# Side-chain replacements in a nanobody against a universal stress protein

The target was a universal stress protein from Gammaproteobacteria, possibly a single domain of it.

Target sequence: MSESDDLPPLLLCLDLEAGSRELACEAARYAARCHMPVRVVHVLQSPLDRRDRAGRLERLQALCHKLLPEVPETHIHLEEGVPEECIVAVAEHYSTGPILLGRRRRQTVERIYVGSTTSAVISLAQRPVLVIPLPVDHP

Starting nanobody (VHH) sequence: DVQLQASGGGSVQAGGSLRLSCVASQNILSFYGMGWYRQVPGSQRERVALIIGDLIKYAGSVEGRFTISRDNAKNSIYLQMNNLKPEDSAVYYCRAYKGRDYWGQGTQVTVSS

A model of the two together, with the target as the first chain:
């Protein structure tokens, strides 16, 4: 009953590539407006990324400390596996609210493209998925 | 350390059934998710079925024929495979996920026409 005051957290999915800071800022604004907690997930997919787990965790924590200071360390998830499966597994395990993903626009194409992870999460998830367009880096 | 033991494979004629079992070395409720994958030599491992909390998903090629289930008391997941086809022949692996990937050793399923 008192649990009705705890809103499900927004699940922010970061790849730690270009646009991740912008996505974290959008997540912070959305969560503030909706009075939601935030959980953060980053997935180590490749064997090379997994070998640098400590470095990836440090970068993830630094980004969250700077841009999401209210997110406790226990809500920052570094996972190994297939990205869409890890994301949905975290969402289900913690009964999160919407899953928030970034989408990068290609500056030379006329059509909007949805990346493979985003498409797979939409197909697999049973909760709202928010896809945020991110700026394209200029050469 | 997490260990997964898959069993139940074998040879069967097309149209037959098999039930695969995967026993985990620890309480499966502690995993974020579990699933079954299969691999034919020379191909990538493909997802067959997932169970993540109450969410269950199947590959399109097996939907309606395969059923994934869980028995928490036995720390096990199962894959009931009905109406088997030769294209289902593969090594089947169970997977568990909790921050890291854990894979079983695999069990061979062979379906003859």
């Amino acid at each position: 009953m008192s649990e009705s005051d705890d809103l499900p957290p927004l699940l922010l999915c970061l790849d730690l590539e270009a646009g991740s800071r912008e996505l974290a800022c959008e997540a912070a604004r959305y969560a503030a407006r909706c009075h939601m907690p935030v959980r953060v997930v980053h997935v180590l997919q490749s064997p090379l990324d997994r070998r640098d787990r400590a470095g990836r965790l440090e970068r993830l924590q630094a980004l969250c400390h700077k841009l999401l200071p209210e997110v406790p360390e226990t809500h920052i998830h570094l996972e190994e596996g297939v990205p869409e499966e890890c994301i949905v597994a975290v969402a289900e395990h913690y009964s999160t609210g919407p899953i928030l993903l970034g989408r990068r626009r290609r500056q030379t194409v006329e059509r909007i493209y949805v990346g493979s992870t985003t498409s797979a999460v939409i197909s697999l998830a049973q909760r709202p998925v928010l896809v945020i367009p991110l700026p394209v880096d200029h050469p | 350390d997490v260990q997964l033991q898959a069993s139940g494979g074998g040879s069967v004629q097309a149209g037959g059934s098999l039930r695969l079992s995967c026993v985990a070395s620890q309480n499966i409720l502690s995993f974020y998710g579990m699933g079954w994958y299969r691999q034919v030599p020379g191909s990538q491992r493909e997802r067959v079925a997932l169970i993540i909390g109450d969410l269950i998903k199947y590959a399109g090629s097996v939907e309606g024929r395969f059923t994934i289930s869980r028995d928490n008391a036995k720390n096990s997941i199962y894959l009931q495979m009905n109406n088997l086809k030769p294209e289902d022949s593969a090594v089947y692996y169970c997977r568990a996920y909790k921050g890291r990937d854990y894979w079983g050793q695999g069990t061979q399923v062979t379906v003859s026409s």

The site on the target ran from a strand (Glu79, Glu80) through a short loop into a helix spanning Glu84 to Tyr94, with Arg50, Ser123, Leu124 and Gln126 nearby. Residues are numbered sequentially along each chain, not by an antibody scheme.

All structures and outcomes described here were predicted by computer, and none was checked in the laboratory. Each mutant was made from, and compared with, the baseline, meaning the best design up to that point.

## 1. Positions 55, 98 and 101

The first mutant changed the binder's leucine 55 to phenylalanine in CDR2, along with lysine 98 to isoleucine and aspartate 101 to threonine in CDR3. Leu55 had rested against target Gln126, Lys98 had grazed Glu79, and Asp101 had formed a salt bridge with Arg50.

Predicted binding was weaker, and the mutant could not be placed reliably on the target. Losing the salt bridge may have contributed, but the three replacements were not separated.

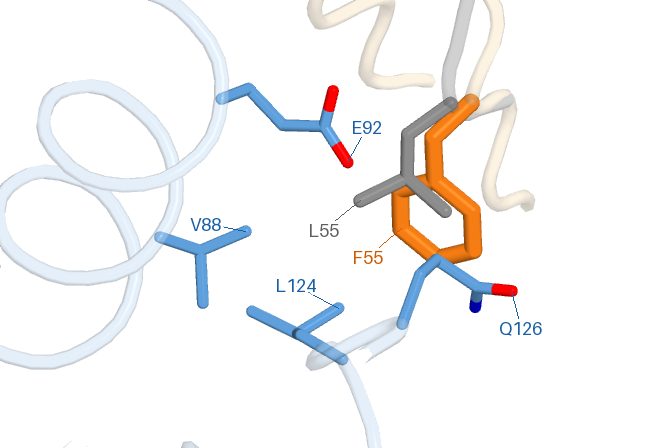
Leucine 55 to phenylalanine, with the old side chain in gray, the new one in orange, and target Val88, Glu92, Leu124 and Gln126 in blue. Only one of the repeated predictions is pictured each time, with dashes for its possible hydrogen bonds; only those that persist from model to model count as bonds in the text.

## 2. Position 57

In CDR2, the replacement was lysine 57 to glutamine. The lysine had hydrogen-bonded to the backbone of target Ser123 and leaned on Leu124.

This mutant scored level with the baseline and was not kept. Gln57 still touched Leu124 but lacked the hydrogen bond, which suggested that the bond added little.

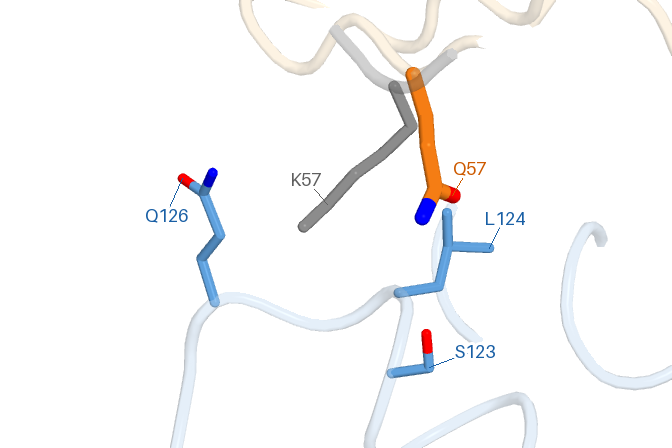
Lysine 57 to glutamine, beside target Ser123, Leu124 and Gln126.

## 3. Positions 50, 55 and 99

This mutant combined leucine 50 to histidine and leucine 55 to glycine in CDR2 with glycine 99 to asparagine in CDR3. Leu50 had lain against target Glu85 and Leu124, and Leu55 against Gln126. The Gly99 backbone had hydrogen-bonded to target Glu79 and Glu80.

The predicted effect was strongly negative, with no dependable model of the complex. Removing two nonpolar side chains could have cost packing, and asparagine could have strained a backbone shape available to glycine.

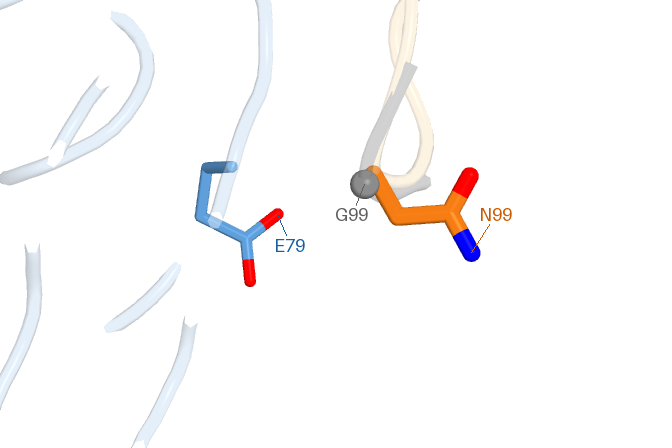
Glycine 99 to asparagine, near target Glu79.

## 4. Position 95

Changing arginine 95 to valine altered a CDR3 residue that had formed a salt bridge with target Glu85.

The mutant scored far below the baseline, and its position on the target became uncertain. Because this replacement stood alone, it marked Arg95 as important, probably because a short, neutral side chain could neither reach Glu85 nor balance its charge.

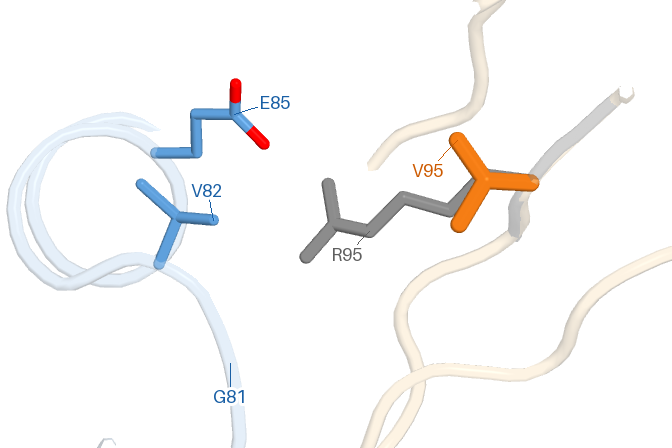
Arginine 95 to valine, laid onto the earlier design's pose, with target Gly81, Val82 and Glu85.

## 5. Position 50

Next came leucine 50 to glutamine in CDR2, where the leucine had contacted target Glu85 and Leu124.

This was expected to reduce affinity. No trustworthy arrangement emerged to show the new contacts, but a polar amide was plausibly a poorer neighbor for the hydrophobic Leu124.

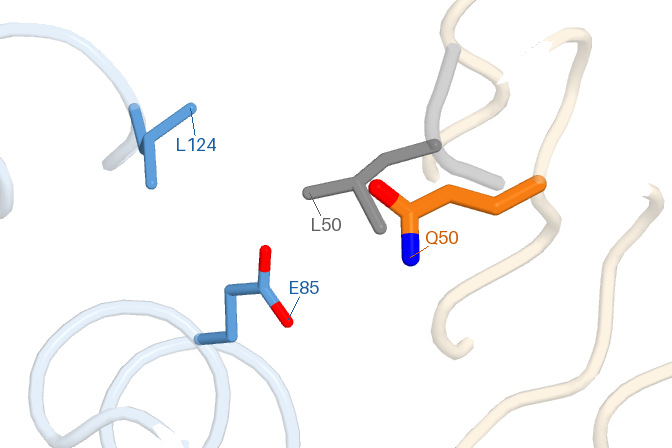
Leucine 50 to glutamine, with target Glu85 and Leu124.

## 6. Position 32

CDR1 received the replacement tyrosine 32 to tryptophan. The tyrosine had covered Ala89, Val90 and His93 on the target helix and hydrogen-bonded to Tyr94.

Predicted binding was stronger, and Trp32 joined the baseline. It kept those packing contacts and lay against Tyr94 instead of hydrogen-bonding to it. The larger ring likely buried more of this fairly nonpolar patch, outweighing the lost bond.

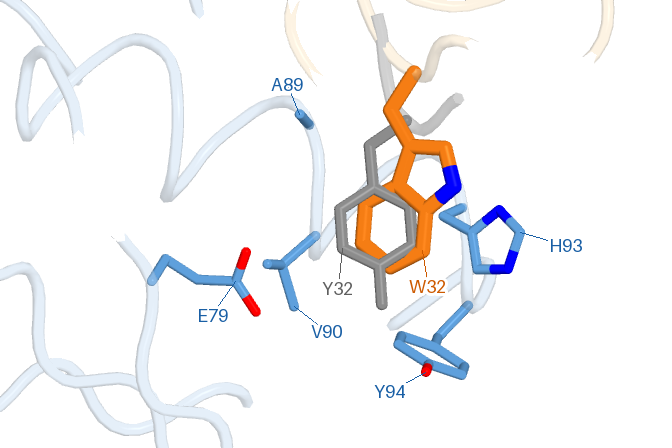
Tyrosine 32 to tryptophan, among target Glu79, Ala89, Val90, His93 and Tyr94.

## 7. Position 97

This mutant changed tyrosine 97 to asparagine in CDR3. Tyr97 had sat against target Glu79, Cys86 and Ala89 while hydrogen-bonding to Glu79.

By the score it was far inferior, and no binding orientation could be assigned with confidence. Asparagine can also form hydrogen bonds, but it probably lacked the reach and broad surface to span the target's strand and helix.

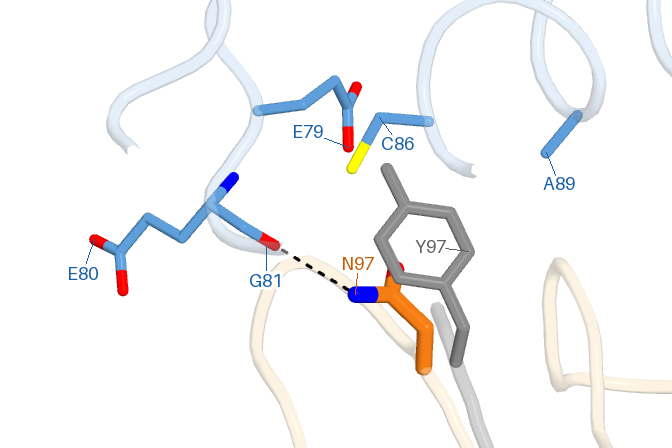
Tyrosine 97 to asparagine, with target Glu79, Glu80, Gly81, Cys86 and Ala89.

## 8. Positions 52, 95 and 101

Isoleucine 52 to valine in CDR2 came with arginine 95 to leucine and aspartate 101 to serine in CDR3. Ile52 had contacted target Val88, Ala89 and Glu92, and Arg95 had paired with Glu85. In this baseline, Asp101 had only brushed target Glu80, Gly81 and Val82.

Predicted binding was much weaker, and the complex could not be modeled reliably. Given mutant 4, losing Arg95 was a likely cause, although the other replacements may have added to it.

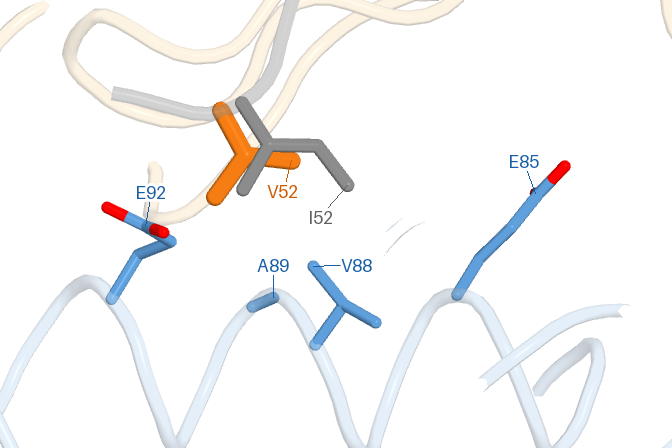
Isoleucine 52 to valine, near target Glu85, Val88, Ala89 and Glu92.

## 9. Position 54

The replacement aspartate 54 to arginine reversed the charge of a CDR2 residue that had made no consistent contact with the target.

The predicted effect was positive, so Arg54 was carried forward with Trp32. It formed a salt bridge with target Glu92, though it also approached the like-charged Arg127. The gain may have come from the bridge itself or simply from a more suitable charge beside an acidic helix.

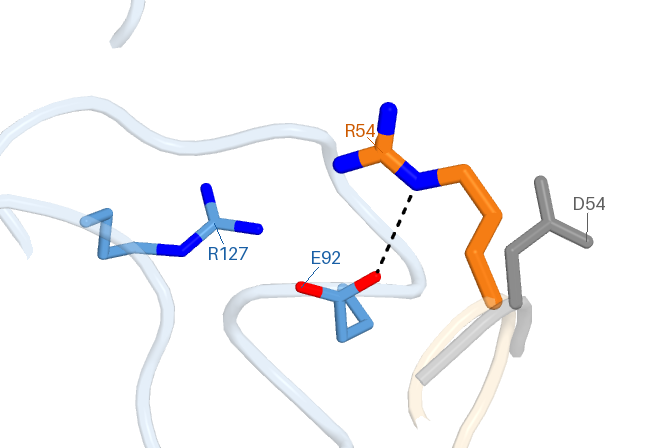
Aspartate 54 to arginine, with target Glu92 and Arg127.

## 10. Position 101

In CDR3, the change was aspartate 101 to alanine. The aspartate had made only glancing contact with target Arg50, Glu80, Gly81 and Val82.

The mutant scored below the baseline. Ala101 retained just a faint touch on Glu80. Such light contacts did not readily explain the drop, although attraction between the aspartate and target Arg50 may have mattered.

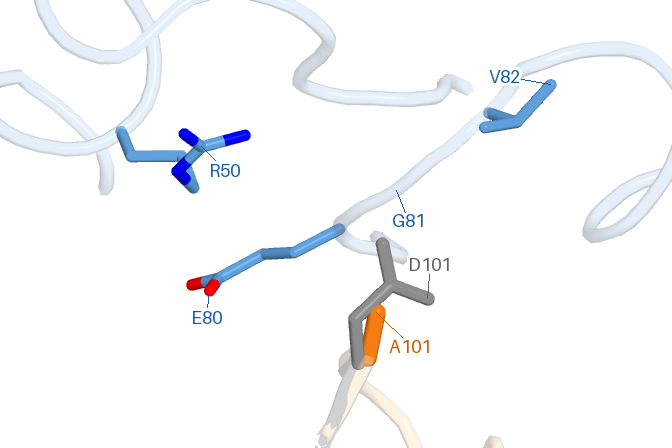
Aspartate 101 to alanine, beside target Arg50, Glu80, Gly81 and Val82.

## 11. Position 54

Changing arginine 54 to lysine exchanged one basic CDR2 residue for another. The arginine had bridged to target Glu92 and sat near Arg127.

Predicted binding was essentially unchanged, and Arg54 stayed. Lys54 hardly reached Glu92, so a direct salt bridge appeared dispensable. The gain in mutant 9 more likely reflected removing a negative charge, adding a positive one, or both.

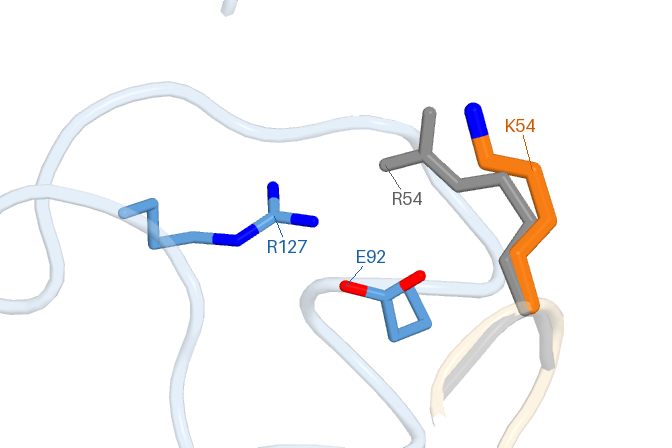
Arginine 54 to lysine, near target Glu92 and Arg127.

## 12. Position 99

The next replacement was glycine 99 to serine, where the CDR3 backbone had hydrogen-bonded to the backbone of target Glu80.

The predicted effect was neutral, and the baseline kept its glycine. Ser99 made the same bond, presumably because main-chain pairing left room for a small side chain.

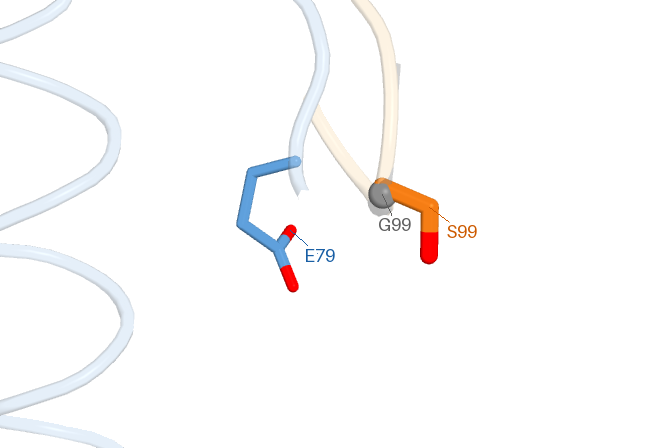
Glycine 99 to serine, beside target Glu79.

## 13. Positions 52, 57 and 100

This mutant joined isoleucine 52 to leucine and lysine 57 to asparagine in CDR2 with arginine 100 to glycine in CDR3. Ile52 had touched target Glu85, Val88, Ala89 and Glu92, while Lys57 had met Leu124 and Arg100 had lain along Glu80.

It was inferior by the score. Leu52 held target Val88 and Ala89 but traded both glutamates for Leu124, Asn57 kept Leu124, and Gly100 scarcely met Glu80. Elsewhere, binder Tyr97 moved its hydrogen bond from Glu79 to Glu85 and lost Ala89, binder Trp32 reached Glu79, and binder Arg95 neared the like-charged target Arg50. This wider rearrangement may have been the cost, but it could not be traced to one replacement.

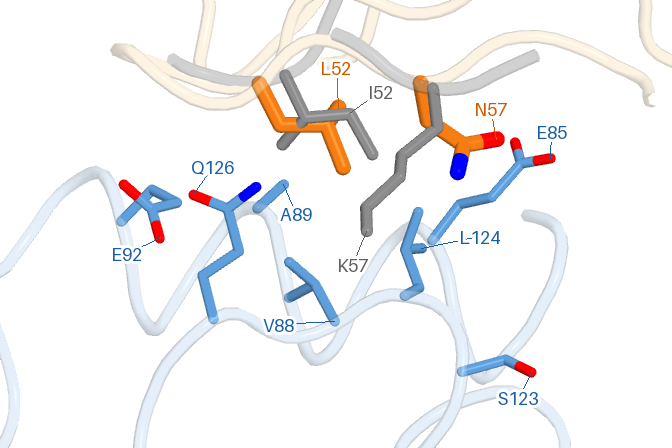
Isoleucine 52 to leucine and lysine 57 to asparagine, with target residues including Glu85, Val88, Ala89, Glu92 and Leu124.

## 14. Positions 55, 95 and 97

Leucine 55 to arginine in CDR2 accompanied arginine 95 to aspartate and tyrosine 97 to leucine in CDR3. On the target, Leu55 had contacted Glu92 and Gln126, Arg95 had paired with Glu85, and Tyr97 had engaged Glu79, Cys86 and Ala89.

The combination was expected to reduce affinity sharply, and it yielded no credible bound structure. It removed two residues that had each mattered alone, and Asp95 probably repelled target Glu85. The effect of Arg55 remained unknown.

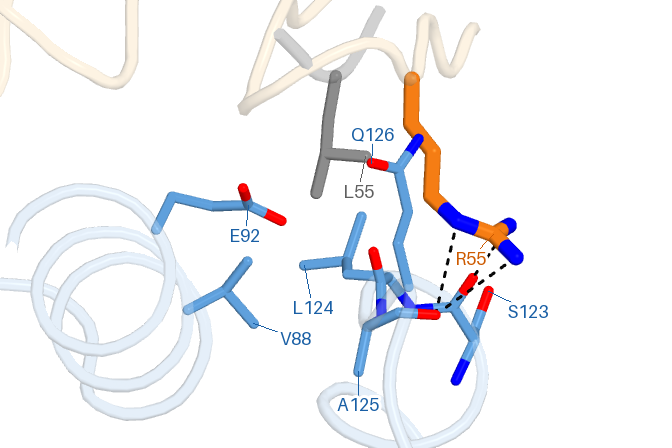
Leucine 55 to arginine, with target residues including Val88, Glu92, Leu124 and Gln126.

## 15. Positions 50, 54 and 55

Three replacements fell in CDR2: leucine 50 to valine, arginine 54 to lysine and leucine 55 to isoleucine. Leu50 had touched target Glu85 and Leu124, Arg54 had bridged to Glu92 near Arg127, and Leu55 had rested on Glu92 and Gln126.

The mutant scored above the baseline and replaced it. Val50 only skimmed Glu85 and Leu124, Lys54 grazed Glu92, and Ile55 kept both of the leucine's partners. These contacts did not explain the gain. Lys54 alone had been neutral, hinting at a role for the two beta-branched residues, but neither was isolated.

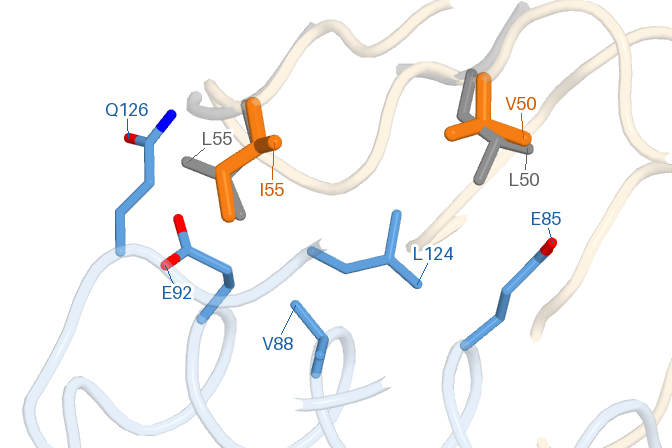
Leucine 55 to isoleucine and leucine 50 to valine, with target Glu85, Val88, Glu92, Leu124 and Gln126.

## What the predictions favored

Mutant 15 was the best design and scored far above the start, carrying Trp32, Val50, Lys54 and Ile55. Its interface was predicted with moderate confidence.

Final sequence: DVQLQASGGGSVQAGGSLRLSCVASQNILSFWGMGWYRQVPGSQRERVAVIIGKIIKYAGSVEGRFTISRDNAKNSIYLQMNNLKPEDSAVYYCRAYKGRDYWGQGTQVTVSS

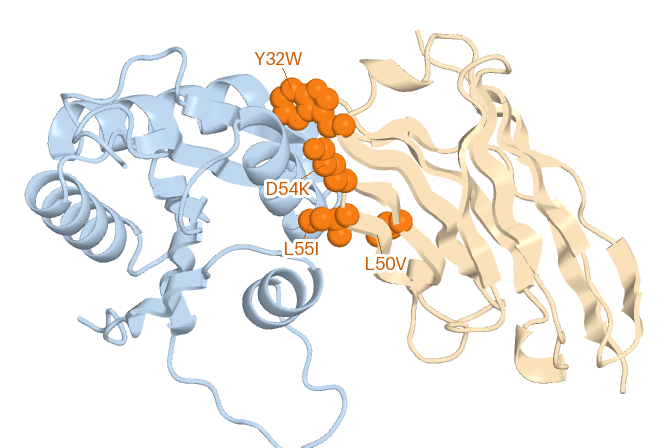
The whole final complex, with the target in pale blue, the binder in pale orange and side chains that differ from the start as orange spheres.

The predictions favored a binder that met this acidic site with positive charge and covered its nonpolar patches with aromatic rings. The clearest anchors were Arg95, paired with target Glu85, and Tyr97, spanning strand and helix. Framework Tyr37 and Arg47 also engaged Glu85, with Arg47 bridging to target Glu84 too, though neither was varied.

Around that core, the preferred binder residues were tryptophan at 32, arginine or lysine at 54, branched nonpolar side chains at 50, 52 and 55, and aspartate at 101, which paired with target Arg50 in the final model. Evidence at 52 and 55 came only from combined replacements. Glutamine at 57 and serine at 99 were tolerated.

The predictions argued most strongly against giving up Arg95 or the ring at 97, and also against a polar residue at 50, an acid at 54, or trimming Asp101 to alanine.